# Changing a nanobody against an OmpR/PhoB-type domain

The target is an OmpR/PhoB-type domain-containing protein from Mycobacteriales, possibly just one domain of it.

Target sequence: MHLTPTEWGMLEVLVRNRGKLVGREELLKEVWGPAYATETHYLRVYLAQLRRKLEDDPSHPKHLLTESGMGYRFEA

Starting nanobody, numbered sequentially along the chain: QVQLQESGGGLVQAGGSLRLSCAASGNTDSLILMGWYRQAPGKEREFVAAILFTGTAFYADSVKGRFTISRDNAKNTVYLQMNSLKPEDTAVYYCASIFKGYWGQGTQVTVSS

This is the structural model for those sequences.
């Protein structure tokens, strides 16, 4: 279990919202706080880190999904 | 690799309860998100419940309020407490390591009316 606190925070939000789109602004606010609501590059970096650690094939994720231009979604 | 072994299935009357167990062994990275799926005859496998290593749990709407998932990280074991069982809950129940896609062999749950 080698997830950082930020990685855990992002994972918890996505998993808690299983099957539902979580918008970029919402996810940033939940994980990093309201001051970070426009810092979308954090999402890309940390999602890539989660995929590398958790997904069987990080380049073809099955669970930690991007909805292009919209946000992110966890599927069980 | 991880191996998953379910137990606790059986025959029970409607309104009854069962507790399923899933003993897991292997790489702890594969145990970060554990869950239960079920498959009834002639239907696709469906999600039932899951629990993160941290204890955060979530459920399919059809079982919410009736089923409780839990885990004992010291024993690498995941449990599914199934209360108020209905005939519609009849299925083979599979334990899963969700991110890595490992599955147990399944345990039959049959709820009689």
């Amino acid at each position: 279990m080698h997830l950082t606190p930020t990685e855990w925070g992002m994972l918890e939000v996505l998993v808690r919202n299983r099957g539902k789109l979580v918008g970029r602004e919402e996810l940033l606010k939940e994980v990093w706080g309201p001051a970070y609501a426009t810092e979308t590059h954090y999402l890309r970096v940390y999602l890539a880190q989660l995929r590398r650690k958790l997904e069987d094939d990080p380049s073809h994720p099955k669970h930690l999904l991007t909805e292009s231009g919209m946000g992110y979604r966890f599927e069980a | 690799q991880v191996q998953l072994q379910e137990s606790g299935g059986g025959l029970v009357q409607a309104g009854g309860s069962l507790r399923l167990s899933c003993a897991a062994s292997g790489n702890t990275d594969s145990l970060i998100l554990m869950g239960w799926y079920r498959q009834a005859p002639g239907k696709e496998r469906e999600f039932v419940a899951a629990i993160l290593f941290t204890g955060t749990a979530f459920y399919a709407d059809s079982v919410k309020g009736r089923f409780t998932i839990s885990r004992d990280n010291a024993k690498n074991t995941v449990y599914l407490q199934m209360n108020s069982l209905k005939p519609e809950d009849t299925a083979v129940y599979y334990c899963a390591s969700i991110f890595k896609g490992y599955w147990g062999q399944g345990t039959q749950v049959t709820v009689s009316s």

The structures and binding effects described here, however plausible, were computed rather than measured.

## 1. Binder positions 56 and 98

Introducing histidine in place of Thr56 and asparagine in place of Ile98 gave a large predicted decline in binding. Thr56, in CDR2, had hydrogen-bonded to the target's Glu12. Ile98, in CDR3, had rested against target Ala76 and bonded through its backbone to His63. The mutant could not be placed reliably on the target, so neither change could be blamed individually, and the starting design stayed.

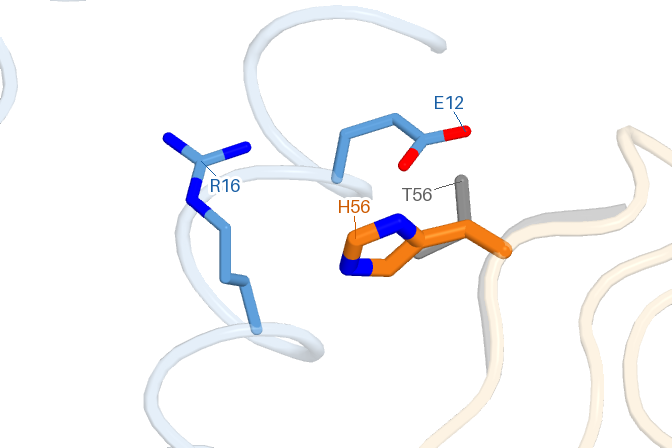
Histidine in place of Thr56, overlaid on the earlier pose near Glu12 and Arg16, with the old side chain gray, the new one orange and target residues blue. Only one of the repeated predictions is pictured each time, with dashes for its possible hydrogen bonds; the text follows the consensus of the predictions, so the two can differ.

## 2. Binder position 53

With leucine in place of Phe53, the binder ended up binding better in the prediction. This CDR2 residue moved its contact from the target's Met1 to Trp8, while target Val15 passed from binder Leu52 to Leu33. The smaller, more flexible hydrophobic side chain may have fitted more easily against the tryptophan ring. This became the best design so far.

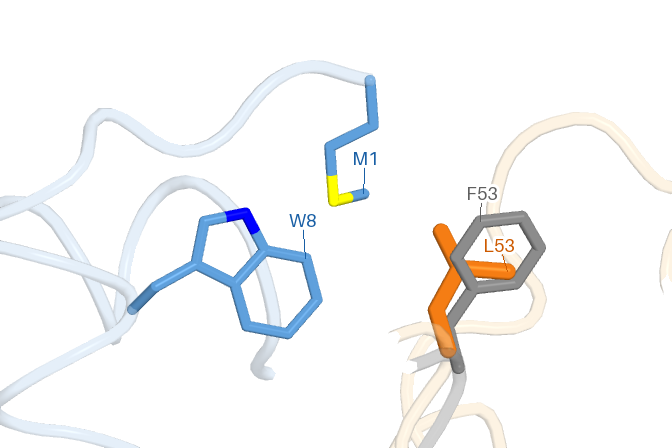
Leucine in place of Phe53, with target Met1 and Trp8.

## 3. Binder position 98

Tryptophan in place of Ile98 read as a probable loss in affinity. The ring still touched target Ala76, but the backbone hydrogen bond to His63 disappeared, as did the bond from binder Thr56 to target Glu12. Binder Lys100 gained a salt bridge to target Asp56, and binder Tyr59 a backbone bond to Arg18, apparently without compensating. The bulky ring may have displaced CDR3, and isoleucine was kept.

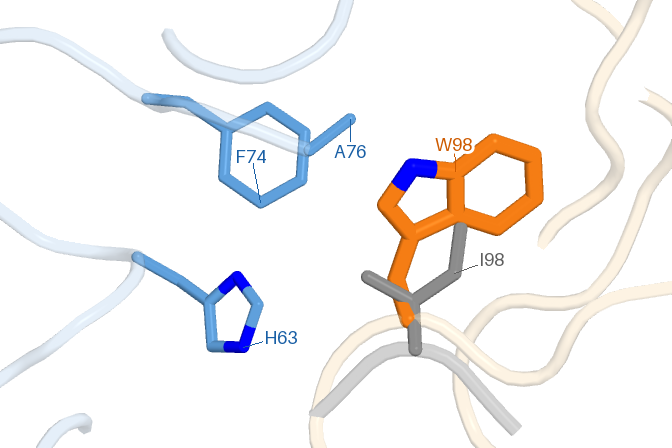
Tryptophan in place of Ile98, with target His63, Phe74 and Ala76.

## 4. Binder position 100

Following the change to tyrosine in place of Lys100, the modelled complex was much less stable. The CDR3 lysine had only grazed target Lys53 and Leu54, whereas tyrosine hydrogen-bonded to the backbone of Lys53, so the contacts did not explain the loss. Possibly the positive charge mattered near the target's acidic Glu55 and Asp56. Lysine stayed.

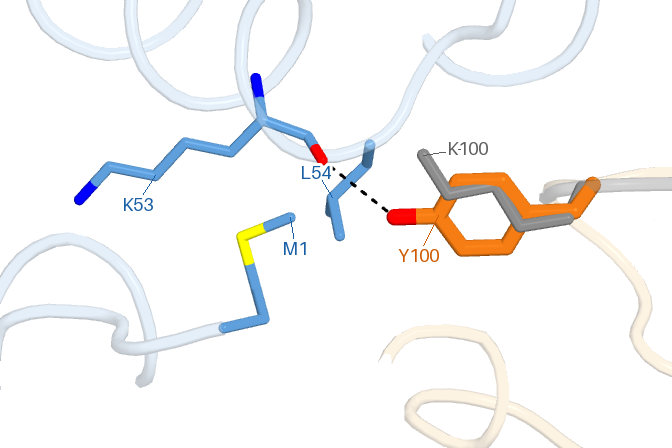
Tyrosine in place of Lys100, with target Met1, Lys53 and Leu54.

## 5. Binder positions 29 and 52

With glycine in place of Asp29 and tyrosine in place of Leu52, predicted binding appeared greatly diminished. Position 29, in CDR1, only brushed target Met1 either way. In CDR2, Leu52 had lain against target Leu11 and Glu12; tyrosine met Trp8, Leu11 and Val15 instead, and binder Thr56 lost its bond to Glu12. The ring may have crowded this helix, or glycine may have loosened CDR1. Both changes were dropped.

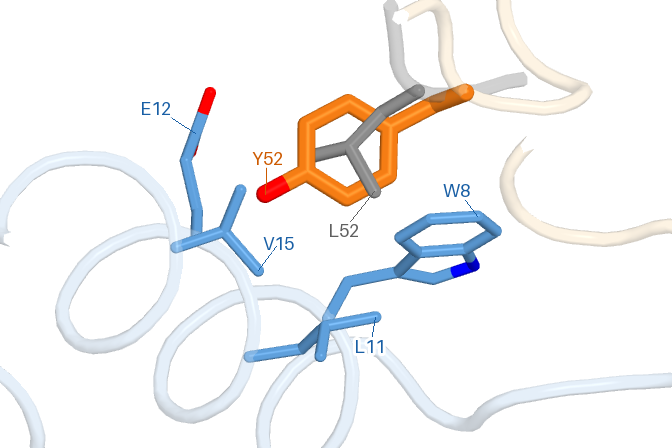
Tyrosine in place of Leu52, with target Trp8, Leu11, Glu12 and Val15.

## 6. Binder positions 52 and 99

The effect of tyrosine in place of Leu52 and proline in place of Phe99 was a sharp reduction in predicted binding. Phe99, in CDR3, had nestled among target Leu11, Leu54, His63, Leu64 and Phe74, a largely hydrophobic pocket. Proline has much less reach and constrains the backbone, but with Leu52 also changed and no dependable model of the complex, the cause remained uncertain. Neither change was kept.

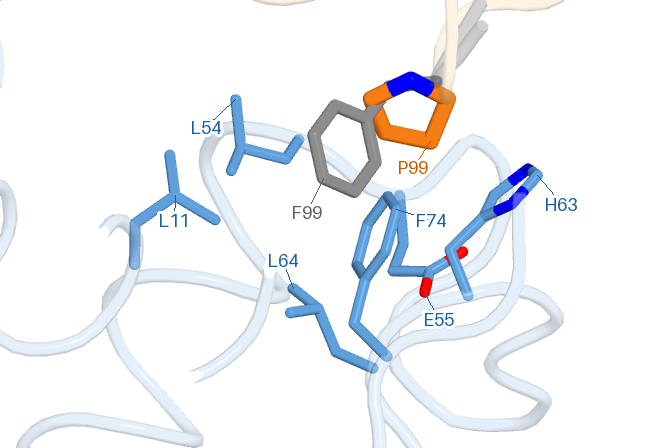
Proline in place of Phe99, with target Leu11, Leu54, His63, Leu64 and Phe74.

## 7. Binder positions 98 and 99

Introducing histidine in place of Ile98 and tyrosine in place of Phe99 brought a steep decline in predicted binding. No trustworthy pose emerged to show what became of the old contacts around target His63. Both changes added polarity, and burying a hydroxyl among leucines is usually costly, though either could have been responsible. The mutant was discarded.

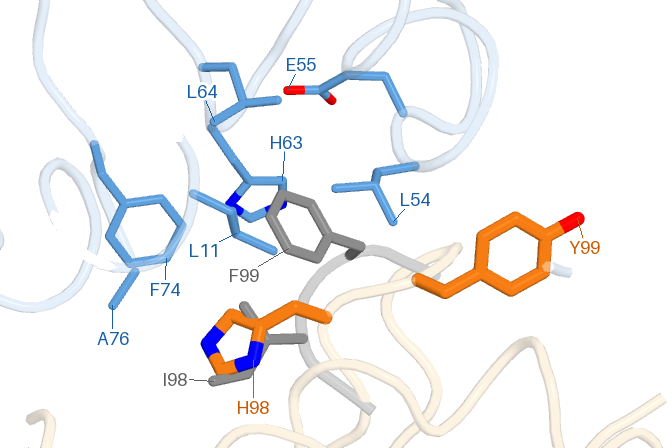
Histidine in place of Ile98 and tyrosine in place of Phe99, overlaid on the earlier pose near target Leu54, His63, Phe74 and Ala76.

## 8. Binder positions 29 and 33

Given asparagine in place of Asp29 and tyrosine in place of Leu33, the binder was predicted to bind better. Both CDR1 positions kept their partners: 29 skimmed target Met1, and 33 lay against Val15 and Phe74. Binder Ile98 gained packing on target His63 and Phe74, and Tyr59 a backbone bond to Arg18, while binder Leu52 and Phe99 left Leu11. The larger ring or the loss of negative charge could have helped. Both changes entered the best design so far.

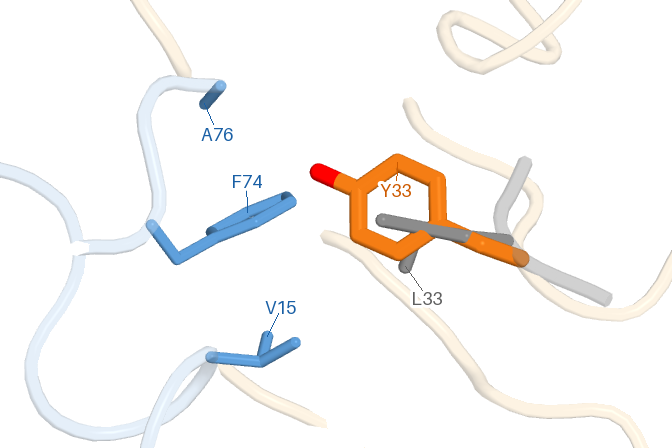
Tyrosine in place of Leu33, with target Val15, Phe74 and Ala76.

## 9. Binder position 29

Threonine in place of Asn29 probably made no real difference to predicted affinity. Both small, neutral side chains made only glancing contact with target Met1, suggesting that little depended on their shape at this edge of the interface. Asparagine remained.

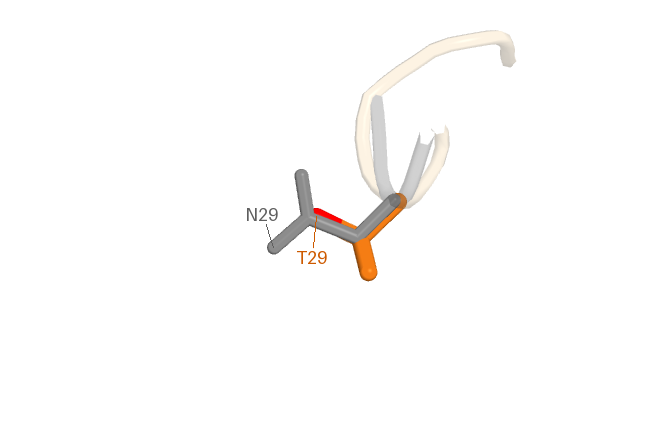
Threonine in place of Asn29, with no target residue close enough to draw.

## 10. Binder positions 33 and 56

Following the changes to leucine in place of Tyr33 and serine in place of Thr56, the computed complex was more stable. The restored leucine still covered target Val15 and Phe74, and the contact shifts of mutant 8 reversed, returning binder Leu52 and Phe99 to target Leu11. Thr56 had by now merely leaned on target Glu12, whereas serine hydrogen-bonded to it. That bond plausibly helped, although this pair could not separate the credit. The mutant became the best design so far.

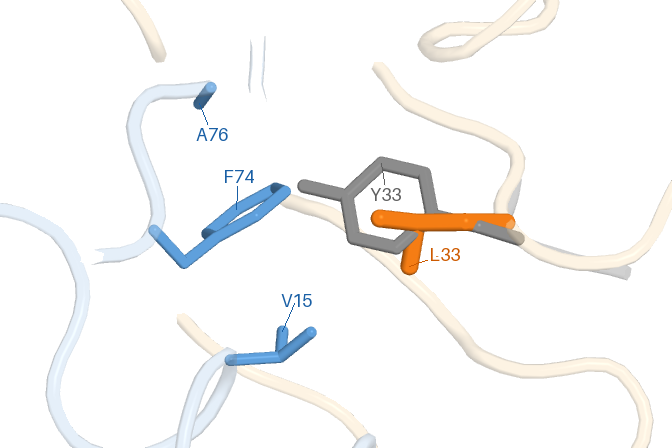
Leucine in place of Tyr33, with target Val15, Phe74 and Ala76.

## 11. Binder positions 53 and 54

In the presence of lysine in place of Leu53 and serine in place of Thr54, predicted binding was far weaker. Both CDR2 residues still touched target Trp8, and serine added a hydrogen bond to Glu12, so the contacts offered no clear explanation. Adding a charge and removing a methyl group may have left a poorer hydrophobic cover for the ring. Neither change was retained.

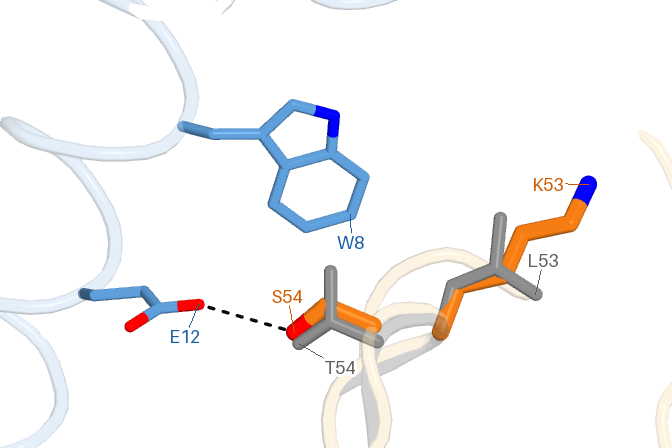
Lysine in place of Leu53 and serine in place of Thr54, with target Trp8 and Glu12.

## 12. Binder positions 32 and 58

Leucine in place of Ile32 and leucine in place of Phe58 greatly reduced modelled target engagement. In CDR1, Leu32 kept target Met1, Trp8 and Leu54 and added Leu3. In CDR2, Leu58 kept target Val15 but traded Arg16 for Arg18, and binder Thr54 gained a bond to Glu12. No obvious gap accounted for the loss, though the flat ring or isoleucine's branching may have mattered. Both changes were set aside.

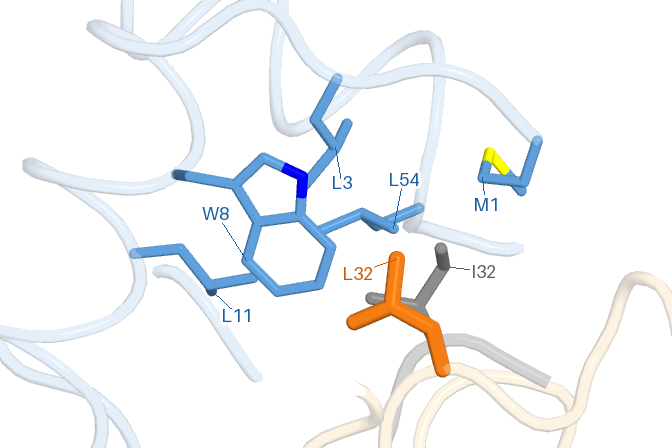
Leucine in place of Ile32, with target Met1, Leu3, Trp8 and Leu54.

## 13. Binder position 58

Introducing tryptophan in place of Phe58 produced a large predicted decline in binding. It kept target Val15 and Arg16 and reached Glu12. However, the binder's framework residues Tyr37 and Phe47 came away from target Ala76, and Ile98 lost its backbone bond to His63. The larger ring may have tilted the binder, a cost that a new salt bridge from its Lys100 to target Asp56 apparently could not offset. Phenylalanine stayed.

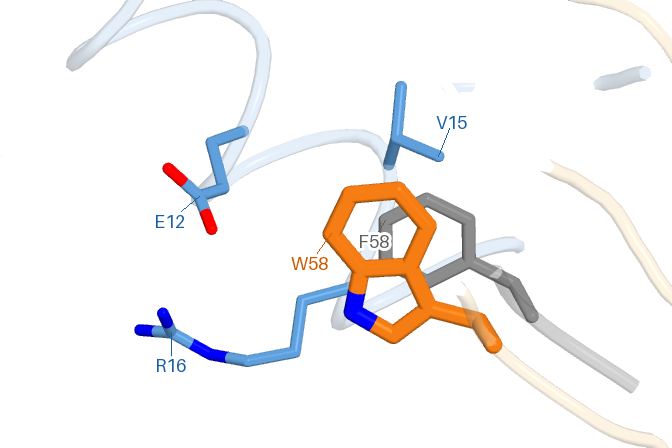
Tryptophan in place of Phe58, with target Glu12, Val15 and Arg16.

## 14. Binder positions 58 and 100

As for arginine in place of Phe58 and tyrosine in place of Lys100, the binder ended up binding far worse in the prediction. Its placement was too uncertain to read contacts from. Arginine would bring positive charge beside target Arg16, but Tyr100 had already been damaging alone in mutant 4, so arginine's share was unknown. The pair was dropped.

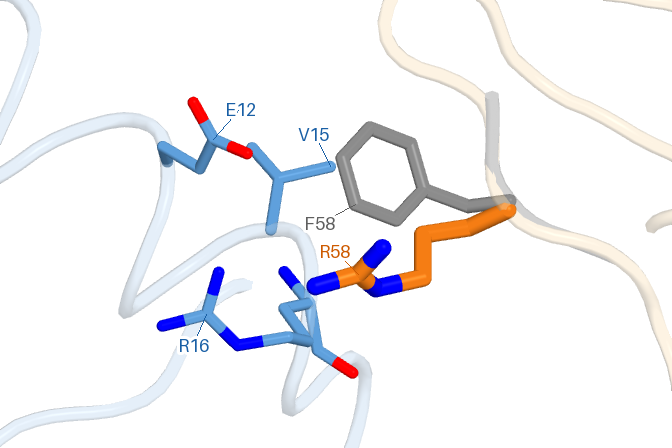
Arginine in place of Phe58, overlaid on the earlier pose near target Glu12, Val15 and Arg16.

## 15. Binder positions 58 and 99

Isoleucine in place of Phe58 and leucine in place of Phe99 pointed to a probable loss in affinity. Ile58 held target Val15 and Arg16 and added Arg18. Leu99 kept target Leu54 and His63 but no longer reached Leu11, Leu64 or Phe74. An underfilled pocket was a plausible cause, though position 58 could have contributed. Both phenylalanines were kept.

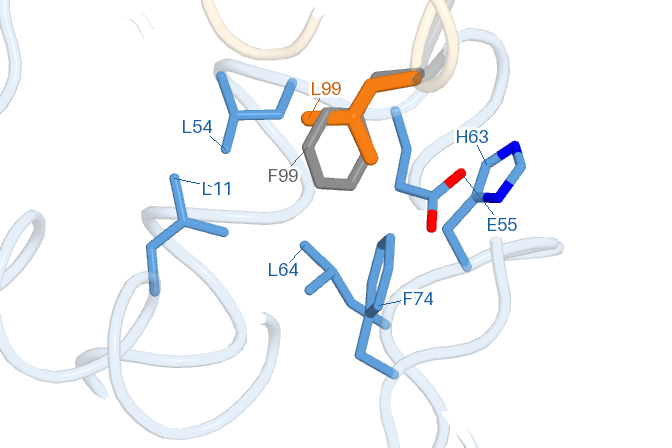
Leucine in place of Phe99, with target Leu11, Leu54, His63, Leu64 and Phe74.

## 16. Binder positions 56 and 99

Following the changes to tryptophan in place of Ser56 and tyrosine in place of Phe99, the predicted complex was far less stable. The binder adopted a different pose. Trp56 gave up serine's bond to target Glu12 and lay against Leu54, Glu55, His63 and Phe74, while Tyr99 left that pocket for Gly9 and Glu12. Either enlarged side chain might have disfavored the original arrangement, and neither was carried forward.

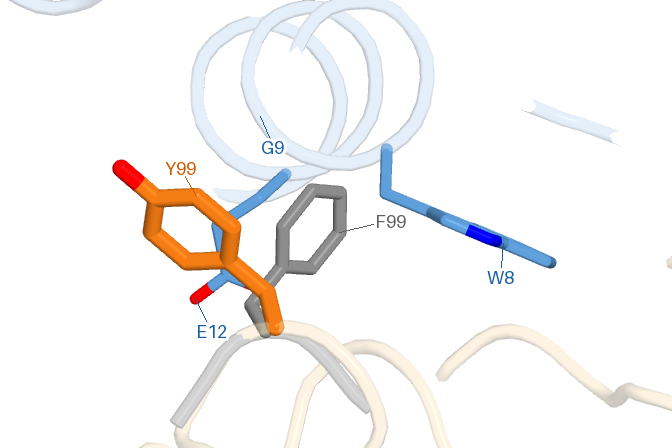
Tyrosine in place of Phe99, with the old binder overlaid on the new pose near target Trp8, Gly9 and Glu12.

## 17. Binder position 99

With valine in place of Phe99, predicted binding appeared much diminished. Valine touched target Leu54, His63 and Phe74 and made a backbone bond to His63, but fell short of Leu11 and Leu64. Binder Ser56 also lost its bond to target Glu12. This single change supported the inference that the pocket needed a long, nonpolar side chain. Phenylalanine remained.

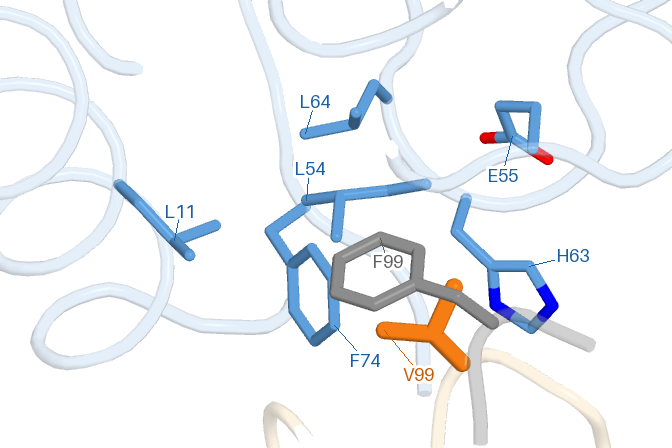
Valine in place of Phe99, with target Leu11, Leu54, His63, Leu64 and Phe74.

## 18. Binder position 56

The effect of threonine in place of Ser56 was reduced predicted binding. Both residues hydrogen-bonded to target Glu12, so the bond's presence could not explain the difference; threonine's extra methyl may have restricted its geometry. Serine was kept, and this isolated comparison suggested that it had contributed to the gain in mutant 10.

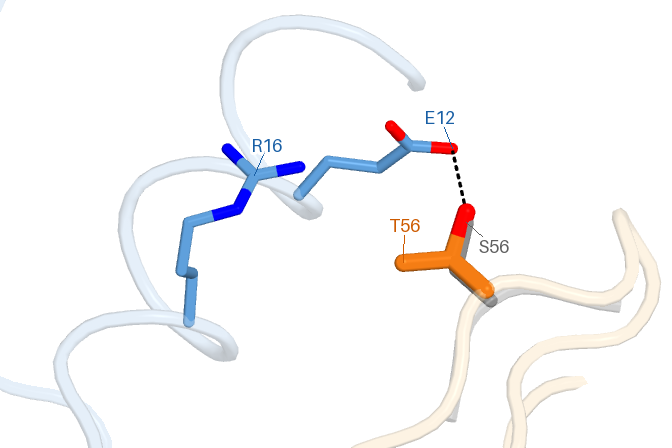
Threonine in place of Ser56, with target Glu12 and Arg16.

## The resulting design

Mutant 10 was the best overall, with a confidently modelled interface and far better predicted binding than the start. It carried asparagine in place of Asp29, leucine in place of Phe53 and serine in place of Thr56.

Final sequence: QVQLQESGGGLVQAGGSLRLSCAASGNTNSLILMGWYRQAPGKEREFVAAILLTGSAFYADSVKGRFTISRDNAKNTVYLQMNSLKPEDTAVYYCASIFKGYWGQGTQVTVSS

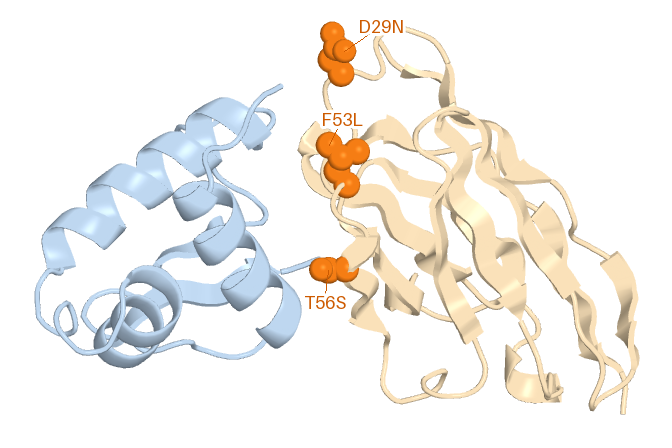
The whole final complex, with the target pale blue, the binder pale orange and the side chains that differ from the start as orange spheres.

## What the predictions favor

The predictions favor phenylalanine at binder position 99, filling the target pocket of Leu11, Leu54, His63, Leu64 and Phe74. Beside it, they favor Ile98, with its backbone bonded to target His63, and a positively charged Lys100.

Along the target helix from Trp8 to Arg16, they favor closely fitted side chains: binder Leu53 against Trp8, a small hydroxyl-bearing Ser56 bonded to Glu12, and Phe58 over Val15 and Arg16. Binder Ile32, Leu52 and Thr54 also cover target Trp8, though they were changed only in pairs. Binder Leu33 bridges target Val15 and Phe74, and framework Tyr37 and Phe47 rest on Ala76. Position 29 accepts either asparagine or threonine.

The changes to avoid, by these predictions, are shrinking Phe99, placing tryptophan at 58 or 98, and placing tyrosine at 100. Paired changes also warn, less conclusively, against bulk at 52 or 56, charge at 53 and polarity at 98 or 99. An added hydrogen bond or salt bridge is no assurance of better predicted binding, since several weaker mutants gained one.